Editing an antibody Fv against the bacterial protein YcfA

The target is YcfA, a predicted RNA-binding protein of the HicA-like mRNA interferase family, with a dsRBD-like fold.

Target sequence: MNYREITRKLMALGCDELPRRGGGSHRKWFNPITQRVTSLPDWGSRDLKPGTIRAAMRQLGIEWKAFENLSKKQPMDEAKGTNPPCKSPPE

Starting heavy and light variable domains: VH: EVQLQESGPSLVKPSQTLSLTCSVTGVSITSGYWNWIRKFPGNKFEYMGYIDDDGDTFYNPSLKSRISFTRDTSKNQFYLKLNSVTTEDTATYYCAIAIATIWGAGTTVTVSS VL: DVVMTQSPVSLPVSLGDQASISCRSSQSLLYDNGNTYLHWFLQKPGQSPKLLIYKVSNLASGVPDRFSGSGSGTDFTFKISRVEAEDLGVYFCFQTLSGPYTFGGGTKLEIK

A model of the two together, with the target as the first chain:
Amino acid sequence: MNYREITRKLMALGCDELPRRGGGSHRKWFNPITQRVTSLPDWGSRDLKPGTIRAAMRQLGIEWKAFENLSKKQPMDEAKGTNPPCKSPPE
Amino acid sequence: EVQLQESGPSLVKPSQTLSLTCSVTGVSITSGYWNWIRKFPGNKFEYMGYIDDDGDTFYNPSLKSRISFTRDTSKNQFYLKLNSVTTEDTATYYCAIAIATIWGAGTTVTVSS
Amino acid sequence: DVVMTQSPVSLPVSLGDQASISCRSSQSLLYDNGNTYLHWFLQKPGQSPKLLIYKVSNLASGVPDRFSGSGSGTDFTFKISRVEAEDLGVYFCFQTLSGPYTFGGGTKLEIK
């Protein structure tokens, strides 16, 4: 799973990126529900290691099942108006 | 719930160092992104900088020669030091988390002889 | 630094009126992820600041839907559809795209 795929799921869970002050490859992400942040490497189309992704979810206070059960192709993105913006997924 | 509370002196003499503490409950400071912001008389806010979850700091360039942030993870506190204060540093000082989603109550500091 | 220009400085209204506040930035607040990092907060007399709207138009948790935000690029608007007595205070825009973060000069909402 690459940076774009991971961060699309994070946005669906209501997380936001904090704009970086520097030019490094790491971008900072914020969960407004838990008030927690993590850093994710933006390696473009290169996949991040599963352990890195799991650590990021733990740091944000996101249950792995909630993240894993989301898909960029999930039916929730078809159901316009059933998934409020900036909220955690249902459950 | 996340709560922040500032503490420190209310009066500091010119040329001294202002030291303030932000005490945090409800989240570990190693998991958050922590800001210092001050409000001058006349409703003018100034962003002072941050200390992040990794312990990395950013300082407003207007202050960077005088300001430093540190933290104590065992006390769940982060700190502001502002050296060589003048009367222009008289303000209410706030700590805040992330994009200032939650603010402390603020502490008013007067710099006067 | 990004200069934030807010108008009006003072806004007297009657209860039930619409209120509208303008904020302009000296440069675009659009980031490469497609988001615009312009936010609004309120400080009521004697209270700590409270975030109302983030990223232009998103209501913060617990904020009534009579508050709204709009705009893009460098021009932004904050509105209250029907002003209530509890809305008194000073409203600020601020940006978190570029450090140091910068704030508008504030708009004091006053009930006539």

Nothing here is measured: the structures are computed, and every statement about binding is inferred from them. Binder residues carry H: or L: for their chain, target residues have no prefix, and numbering runs sequentially along each chain.

The starting design sits across the target's strands and adjoining loops. H:Asp52, H:Asp53 and H:Asp54 of CDR-H2 form salt bridges with Lys28, while CDR-H3 rests against Phe30 and Gln35. The light chain, mainly through CDR-L1, covers the loop from Asp16 to Arg20. Each variant is made from, and compared with, the best design so far, called the working design.

Variant 1. Tryptophan goes in place of H:Thr57, which has no lasting target contact, and asparagine in place of L:Tyr31, which lies against Glu17 and Pro19 and hydrogen-bonds to the Arg20 backbone. For this pair, predicted binding is lower, and both edits are dropped. The pose shifts, H:Trp57 finds no partner, and L:Asn31 only grazes Glu17. L:Tyr37 and L:Leu97 also lose Pro19. Removing the ring probably loosens the hold on this loop, though the edits are not separated.

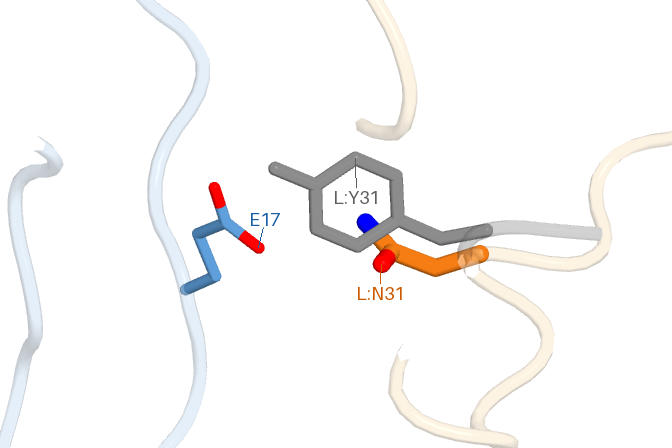
Asparagine in place of L:Tyr31 near Glu17, with the old binder laid onto the new pose, the old side chain gray, the new one orange and target residues blue. The close-ups each come from a single predicted structure, whose polar contacts are dashed; the description keeps to bonds found in a majority of the models.

Variant 2. Histidine goes in place of H:Thr101, which touches Phe30 and hydrogen-bonds to Gln35, and glutamate in place of L:Gly99, which has no regular partner. Applied to the working design, the pair is predicted to favor binding, and both are kept. H:His101 retains Phe30 but not the hydrogen bond. In a shifted pose, L:Glu99 meets Arg21, which H:Tyr50 and H:Phe58 release, and H:Asp52 gains a salt bridge with Arg20. A ring beside Phe30 and an acid near the arginines are both plausible gains, but neither can be credited alone.

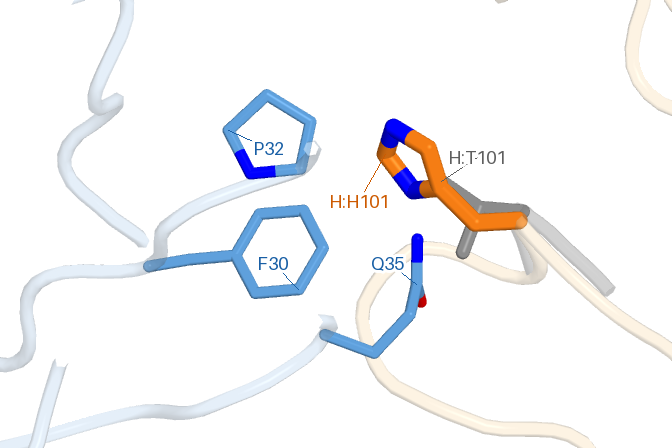
Histidine in place of H:Thr101, with Phe30, Pro32 and Gln35.

Variant 3. Serine goes in place of L:Asp32, which forms a salt bridge with Arg27. The prediction is that this does nothing to binding, so the aspartate stays. Serine makes no persistent contact. The bridge may be worth little, perhaps because the aspartate also sits near the like charge of Glu17 in the starting model.

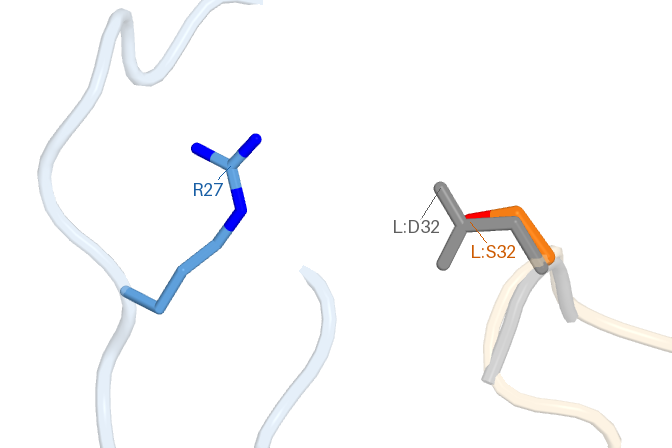
Serine in place of L:Asp32, with Arg27.

Variant 4. Glutamate goes in place of H:Ser31, which touches Arg36 and shares a backbone hydrogen bond with Val37. Predicted affinity is unaltered, and the edit is not kept. Glutamate preserves both contacts and adds a salt bridge to Arg36. That attraction may only repay the cost of stripping water from the charges.

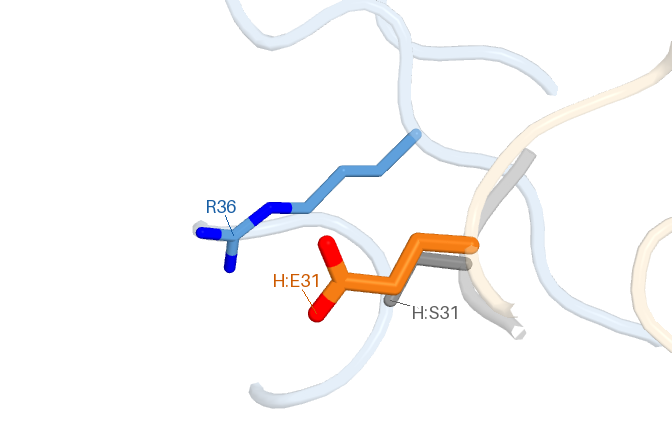
Glutamate in place of H:Ser31, with Arg36.

Variant 5. Asparagine goes in place of L:Tyr54, a framework residue that just brushes Asp16. For this edit, predicted binding is higher, and it joins the working design. L:Asn54 hydrogen-bonds to Asp16, suggesting that a compact amide suits this acidic spot better than a bulky ring.

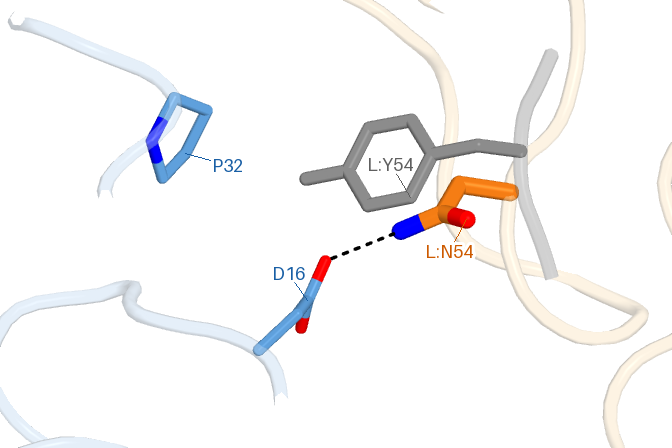
Asparagine in place of L:Tyr54, with Asp16 and Pro32.

Variant 6. Proline goes in place of L:Gly34, a CDR-L1 residue with no settled target contact. In the model this is binding-neutral, and glycine stays. Proline makes no contact either, and the loop apparently tolerates the stiffer backbone without profiting from it.

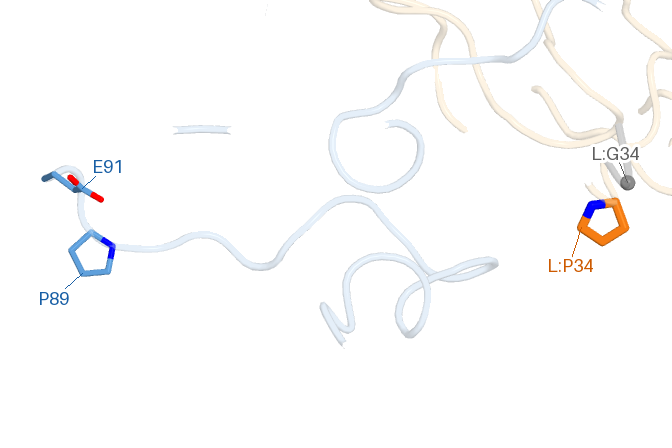
Proline in place of L:Gly34, with Pro89 and Glu91.

Variant 7. Valine goes in place of H:Ile97, which rests against Gln35. The predicted call is no effect on binding, so isoleucine remains. Valine still reaches Gln35, which suggests that the extra carbon of isoleucine is dispensable.

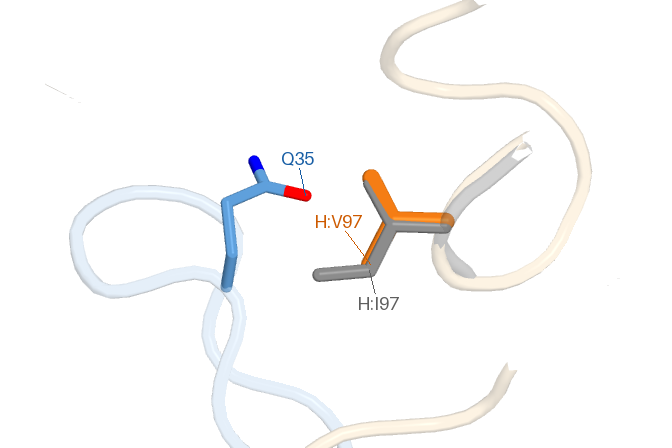
Valine in place of H:Ile97, with Gln35.

Variant 8. Phenylalanine goes in place of L:Tyr31 and threonine in place of L:Tyr37. Both tyrosines lie against Glu17 and Pro19, and L:Tyr37 hydrogen-bonds to the Glu17 backbone. Predicted affinity is severely compromised, and the pair is discarded. L:Phe31 keeps only Glu17, and L:Thr37 falls out of contact. L:Tyr101 picks up Pro19, but L:Leu97 loses it, and the L:Asn54 bond to Asp16 goes. The tyrosines probably anchor this loop through rings and hydroxyls together, though their separate shares are unknown.

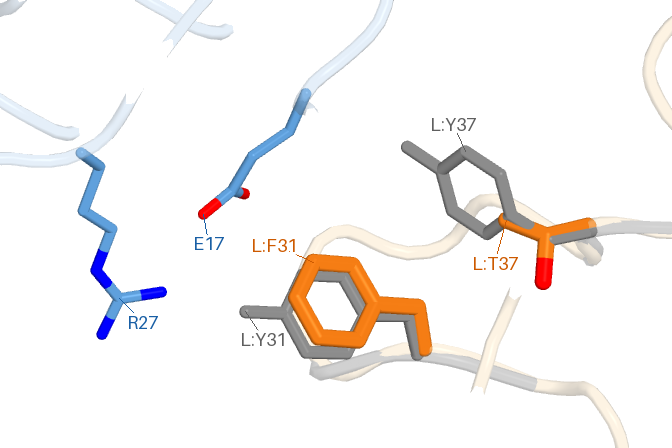
Phenylalanine in place of L:Tyr31 and threonine in place of L:Tyr37, with Glu17 and Arg27 and the old binder laid onto the new pose.

Variant 9. Tryptophan goes in place of H:Tyr50, which in the working design touches Arg20 and hydrogen-bonds to it. For this edit, predicted binding is steady, and tyrosine stays. Tryptophan keeps the contact but loses the bond. Either the bond matters little or the broader ring makes up for it.

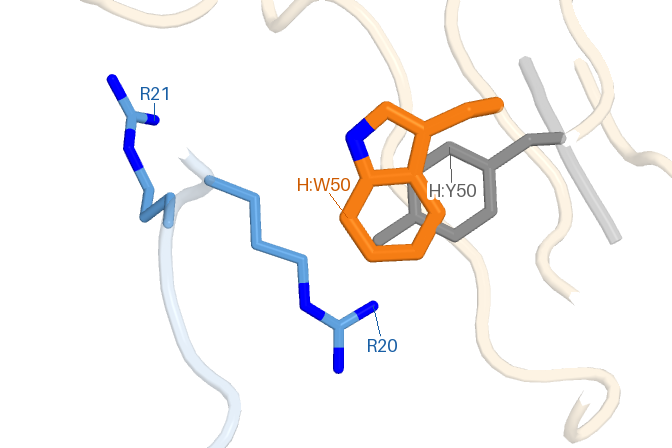
Tryptophan in place of H:Tyr50, with Arg20 and Arg21.

Variant 10. Leucine goes in place of H:Ile97, which touches Gln35, and arginine in place of L:Gly34, which has no stable partner. Together they are predicted to disfavor binding strongly, and neither is kept. The complex cannot be modelled reliably, so there are no contacts to explain the loss. Leucine's different branching or arginine's bulk and charge could be responsible.

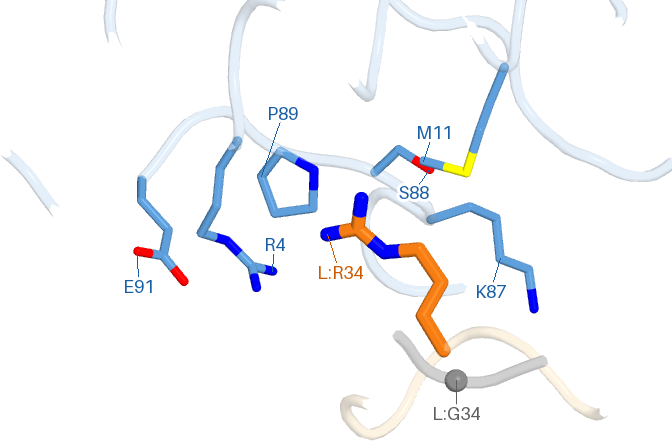
Arginine in place of L:Gly34, with target residues including Arg4, Met11 and Glu91.

Variant 11. Leucine goes in place of H:Asp53, which forms a salt bridge with Lys28 and touches Val37, and tyrosine returns in place of L:Asn54, the hydrogen-bond partner of Asp16. The predicted call is reduced binding, and the working design stands. H:Leu53 touches Lys28, Val37 and Thr38 but cannot pair charges, while L:Tyr54 again only skims Asp16. Undoing variant 5 probably explains at least part of the loss, leaving the leucine's effect uncertain.

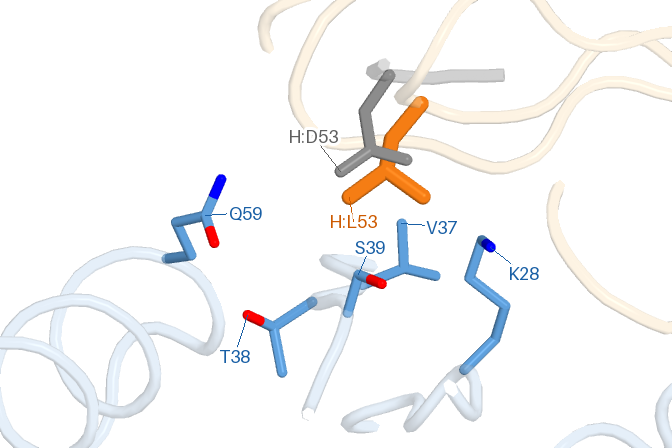
Leucine in place of H:Asp53, with target residues including Lys28, Val37 and Thr38.

Variant 12. Histidine goes in place of H:Ile99, a CDR-H3 residue that makes no consistent target contact. Predicted affinity is improved, and the edit is carried forward. H:His99 settles against Leu18, although H:Tyr33 loses Val37. The flat ring likely covers nonpolar surface that isoleucine leaves unused.

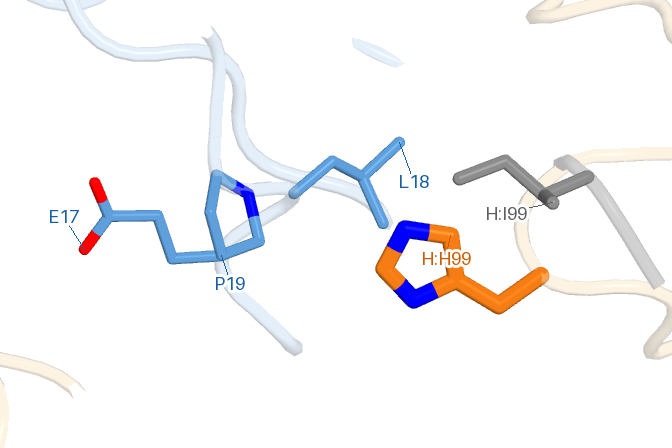
Histidine in place of H:Ile99, with Glu17, Leu18 and Pro19.

Variant 13. Leucine goes in place of H:Val27, which grazes Thr34, Gln35 and Arg36, and valine in place of H:Ile97, beside Gln35. For this pair, predicted binding holds steady, and neither is adopted. H:Leu27 sits more fully against Gln35 and Arg36, H:Val97 touches Phe30 as well as Gln35, and L:Tyr31 gains a hydrogen bond to Glu17. The contacts do not explain why these additions bring no benefit.

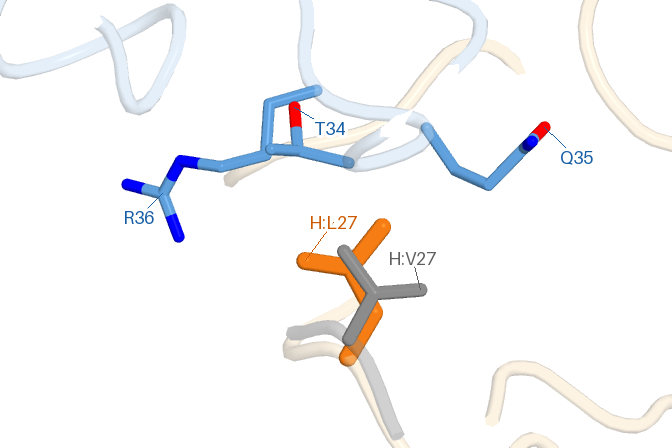
Leucine in place of H:Val27, with Thr34, Gln35 and Arg36.

Variant 14. Phenylalanine goes in place of L:Leu97, which lies against Pro19. Applied to the working design, this is computed to be binding-neutral, so leucine stays. The ring makes only glancing contact with Pro19, and L:Tyr31 loses Glu17. The position seems to tolerate a looser fit.

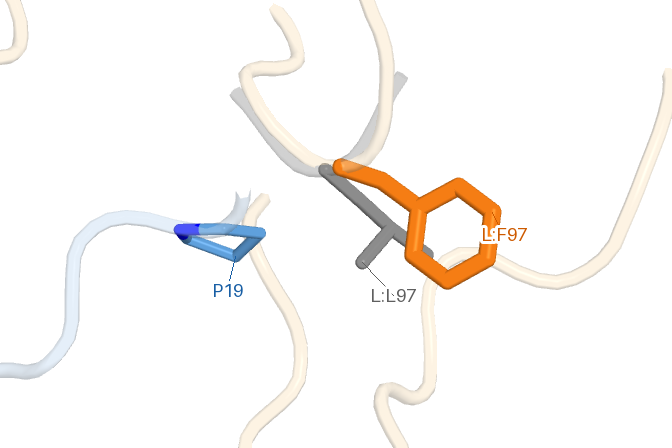
Phenylalanine in place of L:Leu97, with Pro19.

Variant 15. Methionine goes in place of H:Ala98, which rests against Phe30. The prediction is sharply reduced binding, and alanine is retained. Methionine touches Val37 as well as Phe30, so lost contacts are not the explanation. More likely, the space is too tight for a long side chain.

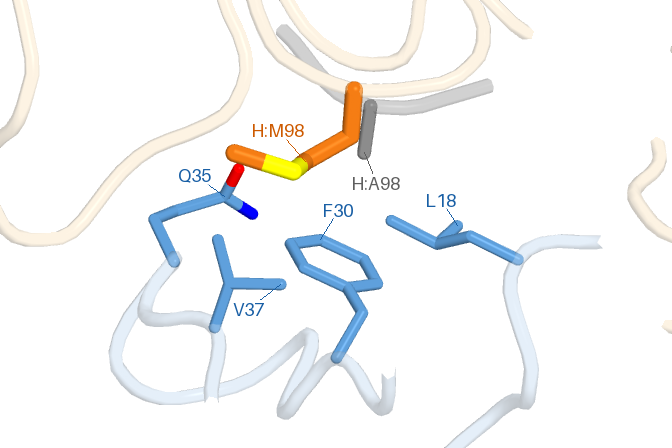
Methionine in place of H:Ala98, with Leu18, Phe30, Gln35 and Val37.

Variant 16. Leucine goes in place of H:Val27, this time alone, where valine lightly touches Thr34, Gln35 and Arg36. Predicted affinity is unaltered, and valine stays. The fuller contact with Gln35 and Arg36 reappears, as does the L:Tyr31 bond to Glu17. This argues against a hidden gain and loss cancelling in variant 13.

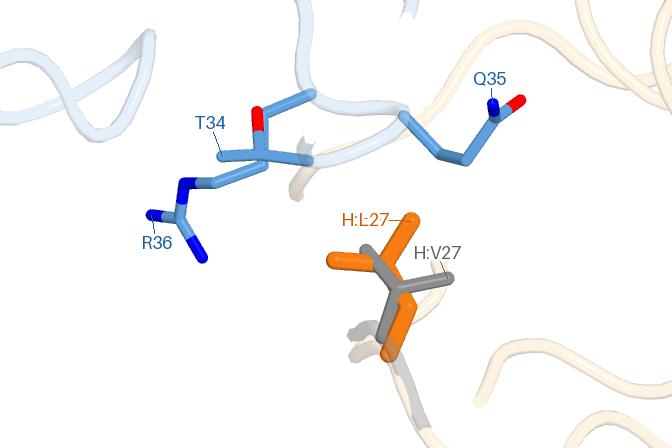
Leucine in place of H:Val27, with Thr34, Gln35 and Arg36 and the old binder laid onto the new pose.

The best design overall is variant 12, which carries H:His99, H:His101, L:Asn54 and L:Glu99. It is predicted to bind far better than the start, and its interface is modelled with confidence. The earlier contacts of L:Asn54 with Asp16 and L:Glu99 with Arg21 do not appear in this final model, so those explanations remain tentative.

Final design: VH: EVQLQESGPSLVKPSQTLSLTCSVTGVSITSGYWNWIRKFPGNKFEYMGYIDDDGDTFYNPSLKSRISFTRDTSKNQFYLKLNSVTTEDTATYYCAIAHAHIWGAGTTVTVSS VL: DVVMTQSPVSLPVSLGDQASISCRSSQSLLYDNGNTYLHWFLQKPGQSPKLLINKVSNLASGVPDRFSGSGSGTDFTFKISRVEAEDLGVYFCFQTLSEPYTFGGGTKLEIK

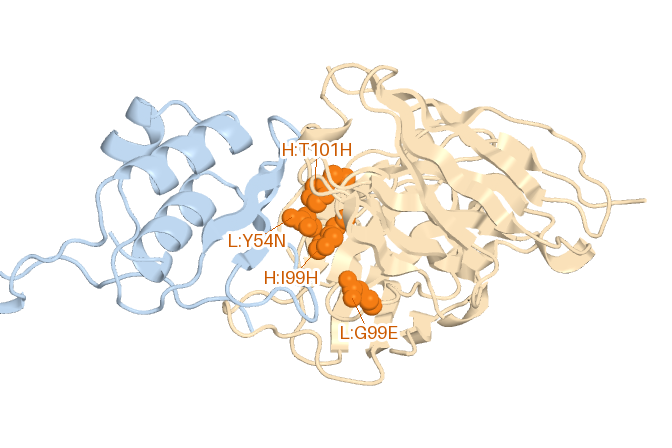
The whole final complex, with the target pale blue, the binder pale orange and side chains that differ from the start as orange spheres.

Against this target, the predictions favor tyrosines at L:31 and L:37 to hold Glu17 and Pro19, and asparagine over tyrosine at L:54, near Asp16. In CDR-H3 they favor histidine at H:99 against Leu18, small alanine at H:98 against Phe30, and isoleucine or valine at H:97 beside Gln35. Histidine at H:101 and glutamate at L:99 are supported only as a pair. The aspartates at H:52 to H:54 complement Lys28, with H:Asp52 also reaching Arg20, though none is tested alone.

The predictions argue against a long side chain at H:98, against the combinations that replace the CDR-L1 tyrosines, and against leucine at H:97 together with arginine at L:34. An added salt bridge to Arg36 or more bulk at H:27, H:50 or L:97 brings no predicted gain, so an extra contact alone is not a reason to keep an edit.